The starting design, a 123-residue nanobody, sat with its long CDR3 laid along the strands and loops of its target, a CoA pyrophosphatase from Nitrososphaerota.

Target sequence: MEVDFIRDSLACPLDPVLDEPGWRPAAVLLLICGRIPHVIMTEKPQHMRVHAGEISFPGGKPESVDADLCETALREAREEIGYGADRRSVVGQLGAVHTMNSRFTILPFVAVQERIPSMRANAEVDAILCIPLEPLLKTLAADTRRGKGMFTLQYMNKTIWGASARILEQVSSRLAGHRAGMR

Starting nanobody: EVQLVESGGGVVQPGGSLRLSCAASGFTSKYSIDYWYRQAAGIERELIAAIMSGVPLYYVDSVKGRFTISRDNSENTMYLQMNSLRAEDTGLYYCARELLGRGGGYVNSEEIWGQGTLVTVSS

All structures and effects on binding here were a prediction model's presumably reasonable guesses, and none was measured. Residues were numbered sequentially along each chain, without an antibody numbering scheme.

Binder G104, G105 and V107 paired backbone to backbone with target I128, A121 and M119, respectively. The acidic E98 and E111, at either end of CDR3, faced a basic patch formed by target R35 and R115. In CDR1, I33 rested on target H38, while CDR2 covered target I36 and P132. This design served as the parent sequence until a candidate outranked it.

The first candidate carried G105M, at a CDR3 glycine whose backbone was hydrogen-bonded to that of target A121. It ranked worse. The model could not place the variant with confidence, so no contacts explained the loss. Methionine may have disturbed the shape of this particular version of the loop.

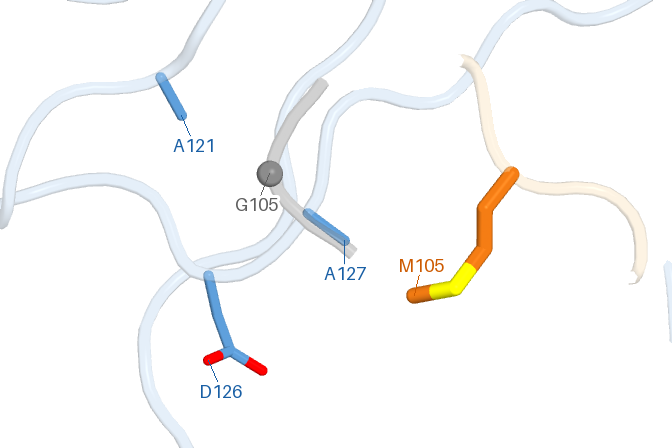
G105M laid onto the parent pose near target A121, D126 and A127, with the old side chain gray, the new one orange and target residues blue. Throughout, dashed lines are the polar contacts of just the one model drawn; the discussion ignores those that don't recur across predictions.

Y58N replaced a CDR2 tyrosine that lay against target E2 and I36 and hydrogen-bonded to E2. Predicted affinity decreased sharply, and no reliable pose emerged. Asparagine can still form hydrogen bonds, but it probably lacked the reach and broad packing surface of the ring.

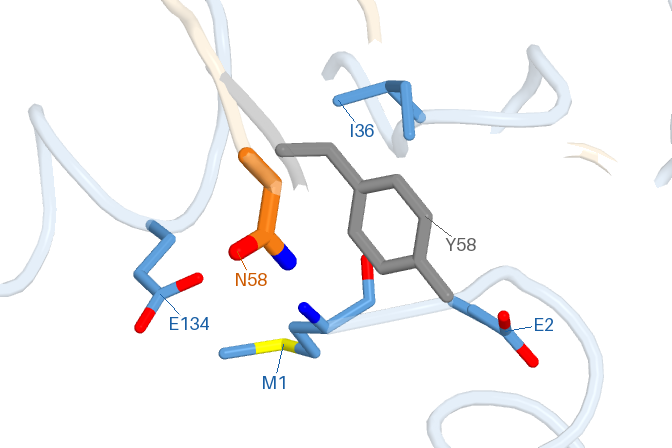
Y58N overlaid on the parent pose beside target E2, I36 and E134.

E111R reversed the charge of the CDR3 glutamate that formed salt bridges with target R35 and R115. This candidate ranked far worse. Its placement was uncertain, but an arginine facing that basic patch would presumably have turned attraction into repulsion.

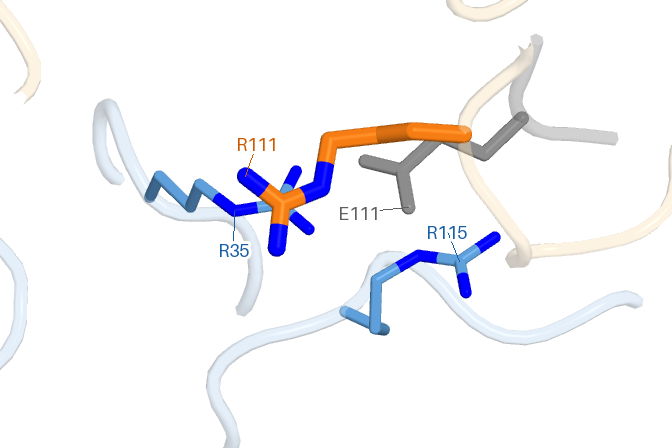
E111R superimposed on the parent pose with target R35 and R115.

Back in CDR2, Y58E put an acid in place of the ring that touched target E2 and I36. The substitution was expected to hurt badly, and the binder found no convincing position. As with asparagine, lost aromatic packing was a likely cause, perhaps compounded by a negative charge near target E2.

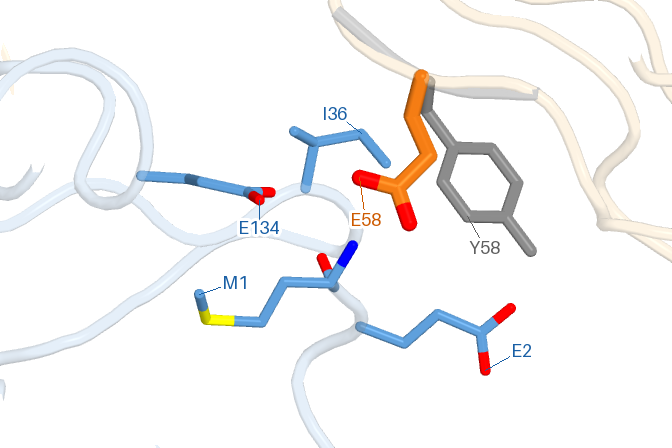
Y58E on the parent pose, with target E2, I36 and E134.

E111Q exchanged the binder glutamate paired with target R35 and R115 for a neutral amide. Predicted affinity was much lower, with no trustworthy pose to inspect. Because glutamine keeps nearly the same shape, this result and E111R together suggested that the negative charge itself mattered in this parent sequence.

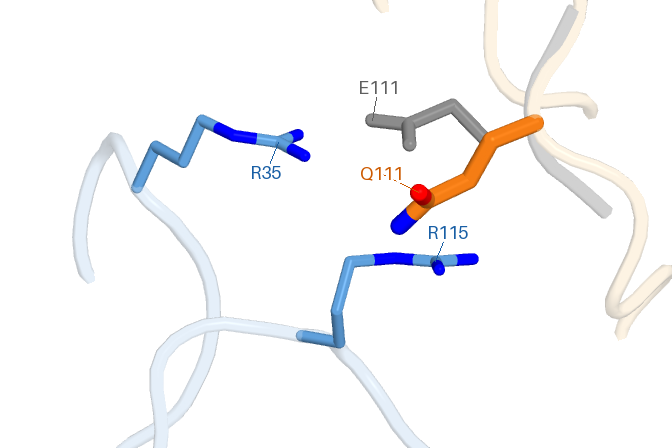
E111Q laid onto the parent pose next to target R35 and R115.

The next candidate combined Y58F, G105Y and Y106T. In the parent sequence, Y58 contacted target E2 and I36, G105 bonded to the backbone of target A121, and Y106 leaned on target R120. The combination ranked far worse and could not be placed reliably. It removed a hydroxyl, added a ring and took another ring away, and none of those effects could be separated.

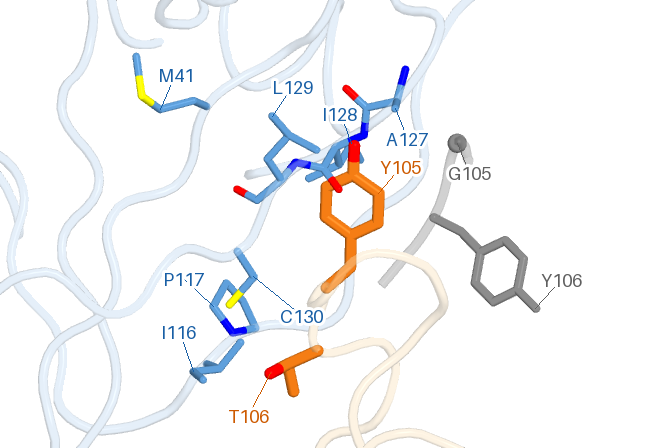
G105Y and Y106T overlaid on the parent pose, with target residues including I116, A127, I128 and C130.

A50E lengthened and charged a small CDR2 side chain that sat against target I36. Predicted affinity fell steeply. No dependable structure showed why, although pressing a carboxylate against a hydrocarbon side chain would plausibly have cost both space and hydration.

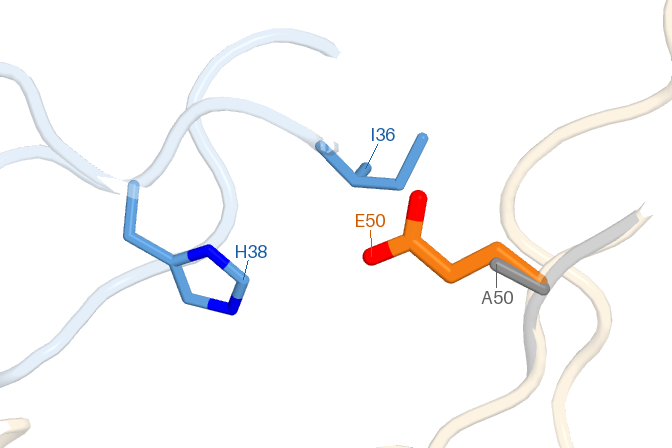
A50E on the parent pose near target I36 and H38.

L100G and G104N came together in CDR3, where the leucine packed against target I116 and the glycine paired with the backbone of target I128. The pair was expected to hurt considerably, and the binding geometry was left unresolved. Stripping away the leucine could have removed useful packing and loosened the loop, but the asparagine might also have contributed.

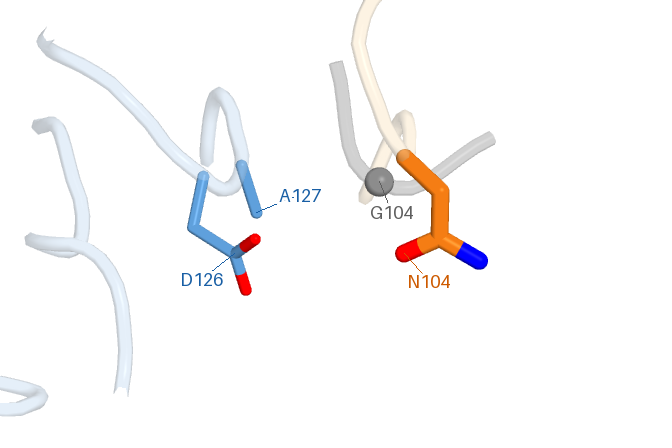
G104N beside target D126 and A127.

R102Y changed a CDR3 arginine that only grazed target I128, L129, C130 and Y155. Predicted affinity was essentially unchanged, and the parent sequence was kept. The tyrosine settled against target C130, as did binder V107. That extra packing apparently offered no net advantage, so added contact alone was a poor guide to rank.

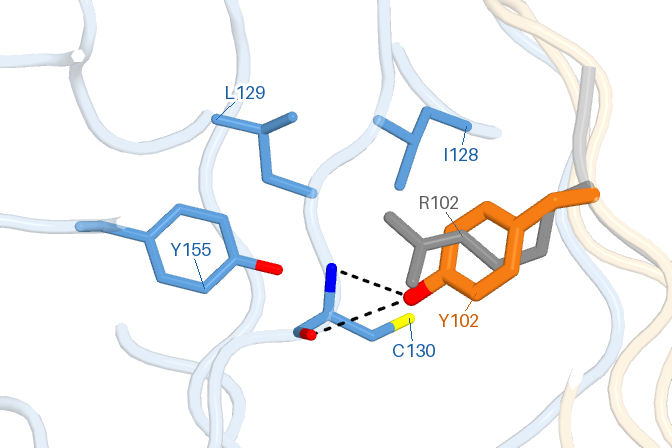
R102Y among target I128, L129, C130 and Y155.

G105H, N108D and S109G altered the CDR3 stretch that followed a target loop. Binder G105 had hydrogen-bonded to target A121, N108 to target S118, and S109 to target I116 and S118. The candidate ranked much worse and gave no credible pose. Added bulk, a new charge or greater flexibility could each have upset the pairing, and no single substitution could be blamed.

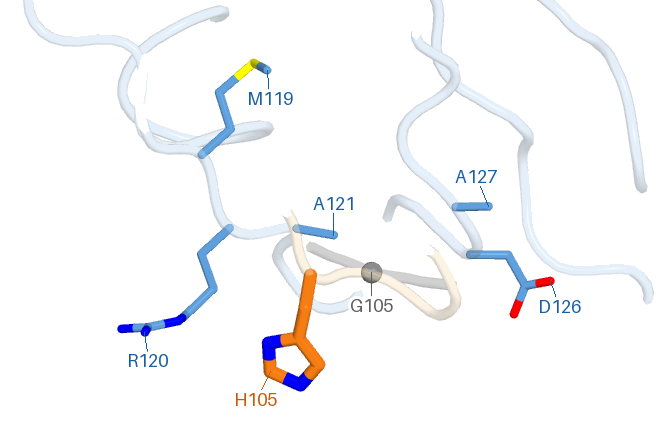
G105H with target M119, R120, A121, D126 and A127.

Another candidate spread I33L, M52Q and S109G across the three CDRs. Binder I33 had touched target H38, M52 had covered target P132, and S109 had hydrogen-bonded to target S118 and the I116 backbone. Predicted affinity increased, and this became the parent sequence.

Binder L33 stayed on target H38, which now also hydrogen-bonded to Q52, while the G109 backbone bonded to target R115 and S118. Binder L57 and V107 gained packing on target P132 and C130, respectively. Meanwhile Y58 let go of target E2, and E98 lost its bond to the target I116 backbone. A polar partner for the histidine may have helped, but the gain belonged to the set as a whole.

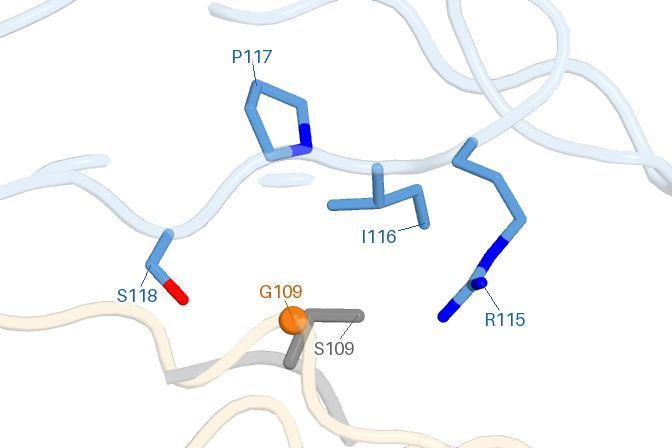
S109G alongside target R115, I116, P117 and S118.

On that background, S53K placed a long, positive side chain where a CDR2 serine had just brushed target M156. Predicted affinity was far lower, and the pose was uncertain. So faint an original contact explained little, though lysine may have been hard to accommodate beside the largely nonpolar target Y155 and M156.

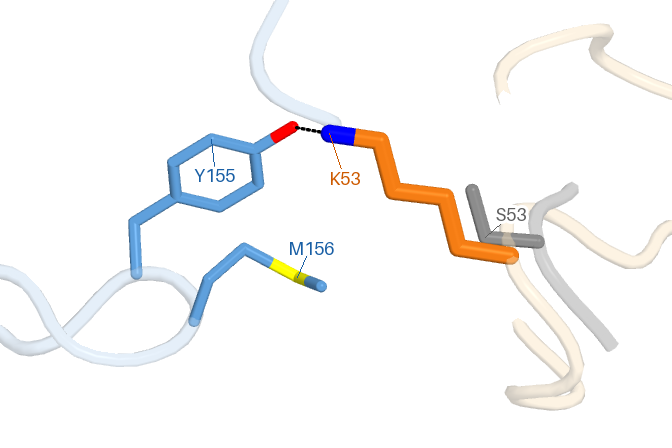
S53K near target Y155 and M156.

E98T shortened and neutralized the CDR3 glutamate that formed a salt bridge with target R115. The modelled interface improved, and the substitution was carried forward. The binder shifted, with T98 both packing against target H38 and hydrogen-bonding to it. Binder L33 moved from target H38 to P132, and binder Y35 gained packing on target I36 and a hydrogen bond to H38. Binder Y37 lost its bond to target R35, and A50 left target I36. The short threonine seemed to allow a different seating that was worth more than the salt bridge.

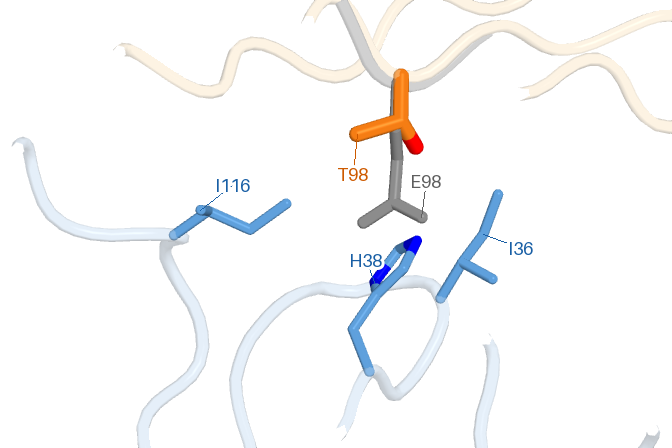
E98T with target I36, H38 and I116, the previous binder laid onto the new pose.

L57P, Y58E and Y106L were then introduced together. In the shifted pose, binder L57 lay on target P132, Y155 and M156, Y58 on target P135 and K138, and Y106 on target R120. Predicted affinity dropped greatly, leaving no well-defined complex. Losing the aromatic rings probably cost packing, and proline could have distorted CDR2, but their shares remained unknown.

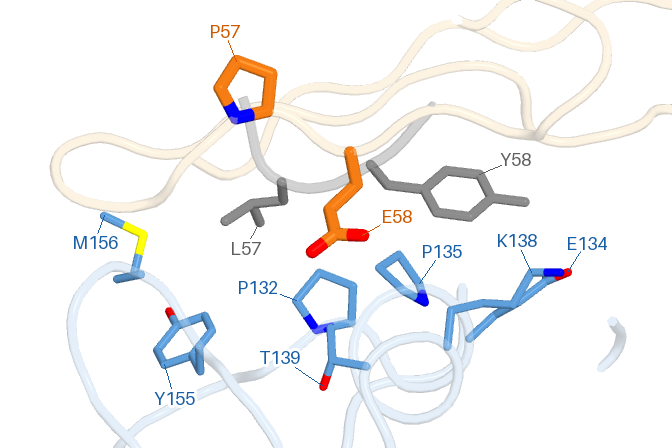
Y58E and L57P overlaid on the parent pose near target P132, P135, K138, Y155 and M156.

Y35F removed the hydroxyl from a CDR1 tyrosine that packed against target I36 and P132 and hydrogen-bonded to target H38. The candidate ranked better and became the parent sequence. Phenylalanine kept the packing without the hydrogen bond. The ring was apparently the useful part, and with binder T98 already serving the histidine, the hydroxyl may not have repaid the cost of burying it.

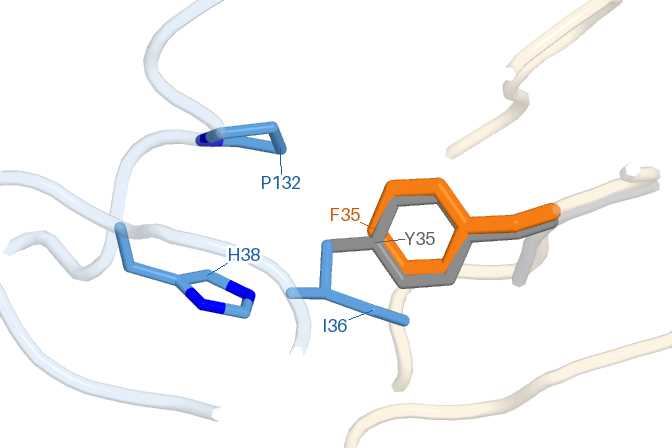
Y35F against target I36, H38 and P132.

G104L and G105W added large side chains to the CDR3 glycines paired with the backbones of target I128 and A121. The ranking stayed about level, and neither was retained. The backbone bonds survived, with L104 resting on target A127 and W105 on target R120. Glycine was therefore not indispensable at either site. The contrast with G105M might have reflected the side chain, its altered neighbour or the shifted pose.

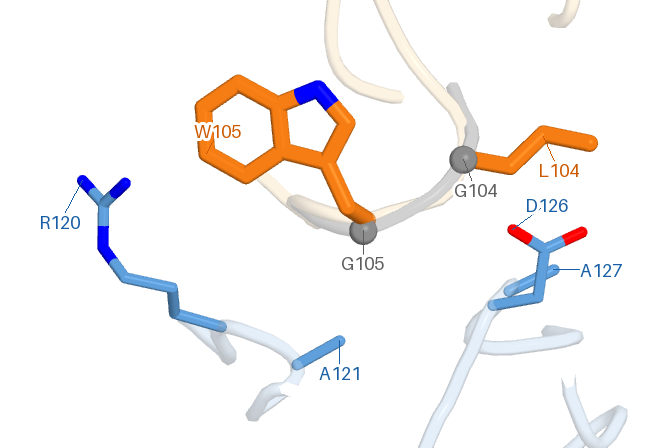
G105W and G104L with target R120, A121, D126 and A127.

L33I and G104R paired a return to isoleucine in CDR1, where leucine touched target P132, with a positive side chain at the glycine bonded to the target I128 backbone. Predicted affinity was higher, and both were kept. Binder I33 remained on target P132. R104 preserved the backbone bond, packed on target A127 and formed salt bridges with target E43 and D126. These plausibly outweighed the nearby like charge of target K158 and the lost contact between binder V55 and target M156, although neither substitution was tested alone.

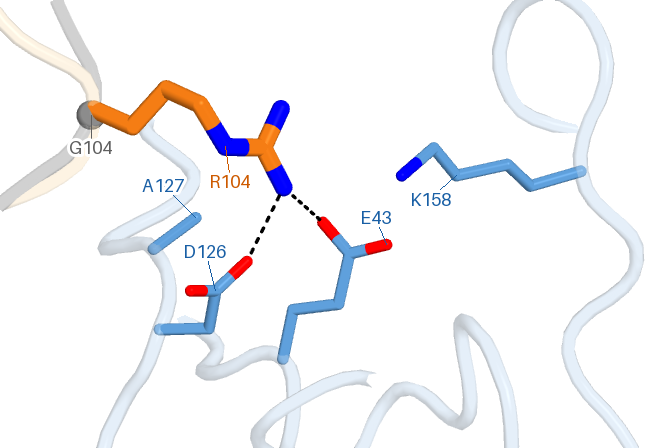
G104R among target E43, D126, A127 and K158.

That candidate was the best of the series and ranked far better than the start, from which it differed by Y35F, M52Q, E98T, G104R and S109G.

Final nanobody: EVQLVESGGGVVQPGGSLRLSCAASGFTSKYSIDFWYRQAAGIERELIAAIQSGVPLYYVDSVKGRFTISRDNSENTMYLQMNSLRAEDTGLYYCARTLLGRGRGYVNGEEIWGQGTLVTVSS

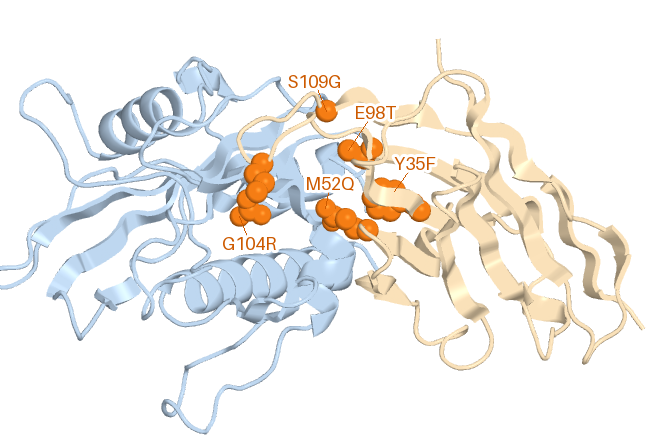
The whole final complex, with the target pale blue, the binder pale orange and side chains that differ from the start as orange spheres.

Overall, the predictions favored a CDR3 whose backbone at positions 104, 105 and 107 paired with target I128, A121 and M119, with Y106 lying on target R120. Around target I36 and P132 they favored hydrophobic side chains, supplied by binder I33, F35 and L57, with the Y58 ring against target P135 and K138. Neutral polar groups suited the neighbouring sites, where T98 met target H38 and Q52 ended up bonded to target Y155.

The preferred charge depended on location. Arginine at binder position 104 complemented target E43 and D126, whereas position 98 did better without its acid. Glutamate was favored at 111 in the starting pose. In the final complex it packed on target G34, R35 and I116 and bonded to the R35 and I36 backbone, and the need for its charge there went untested.

The predictions argued against replacing binder Y58 with a smaller polar or acidic residue, neutralizing or reversing E111, and putting glutamate at 50 or lysine at 53. Extra bulk at 102 or 105 brought no predicted gain in the candidates that carried it.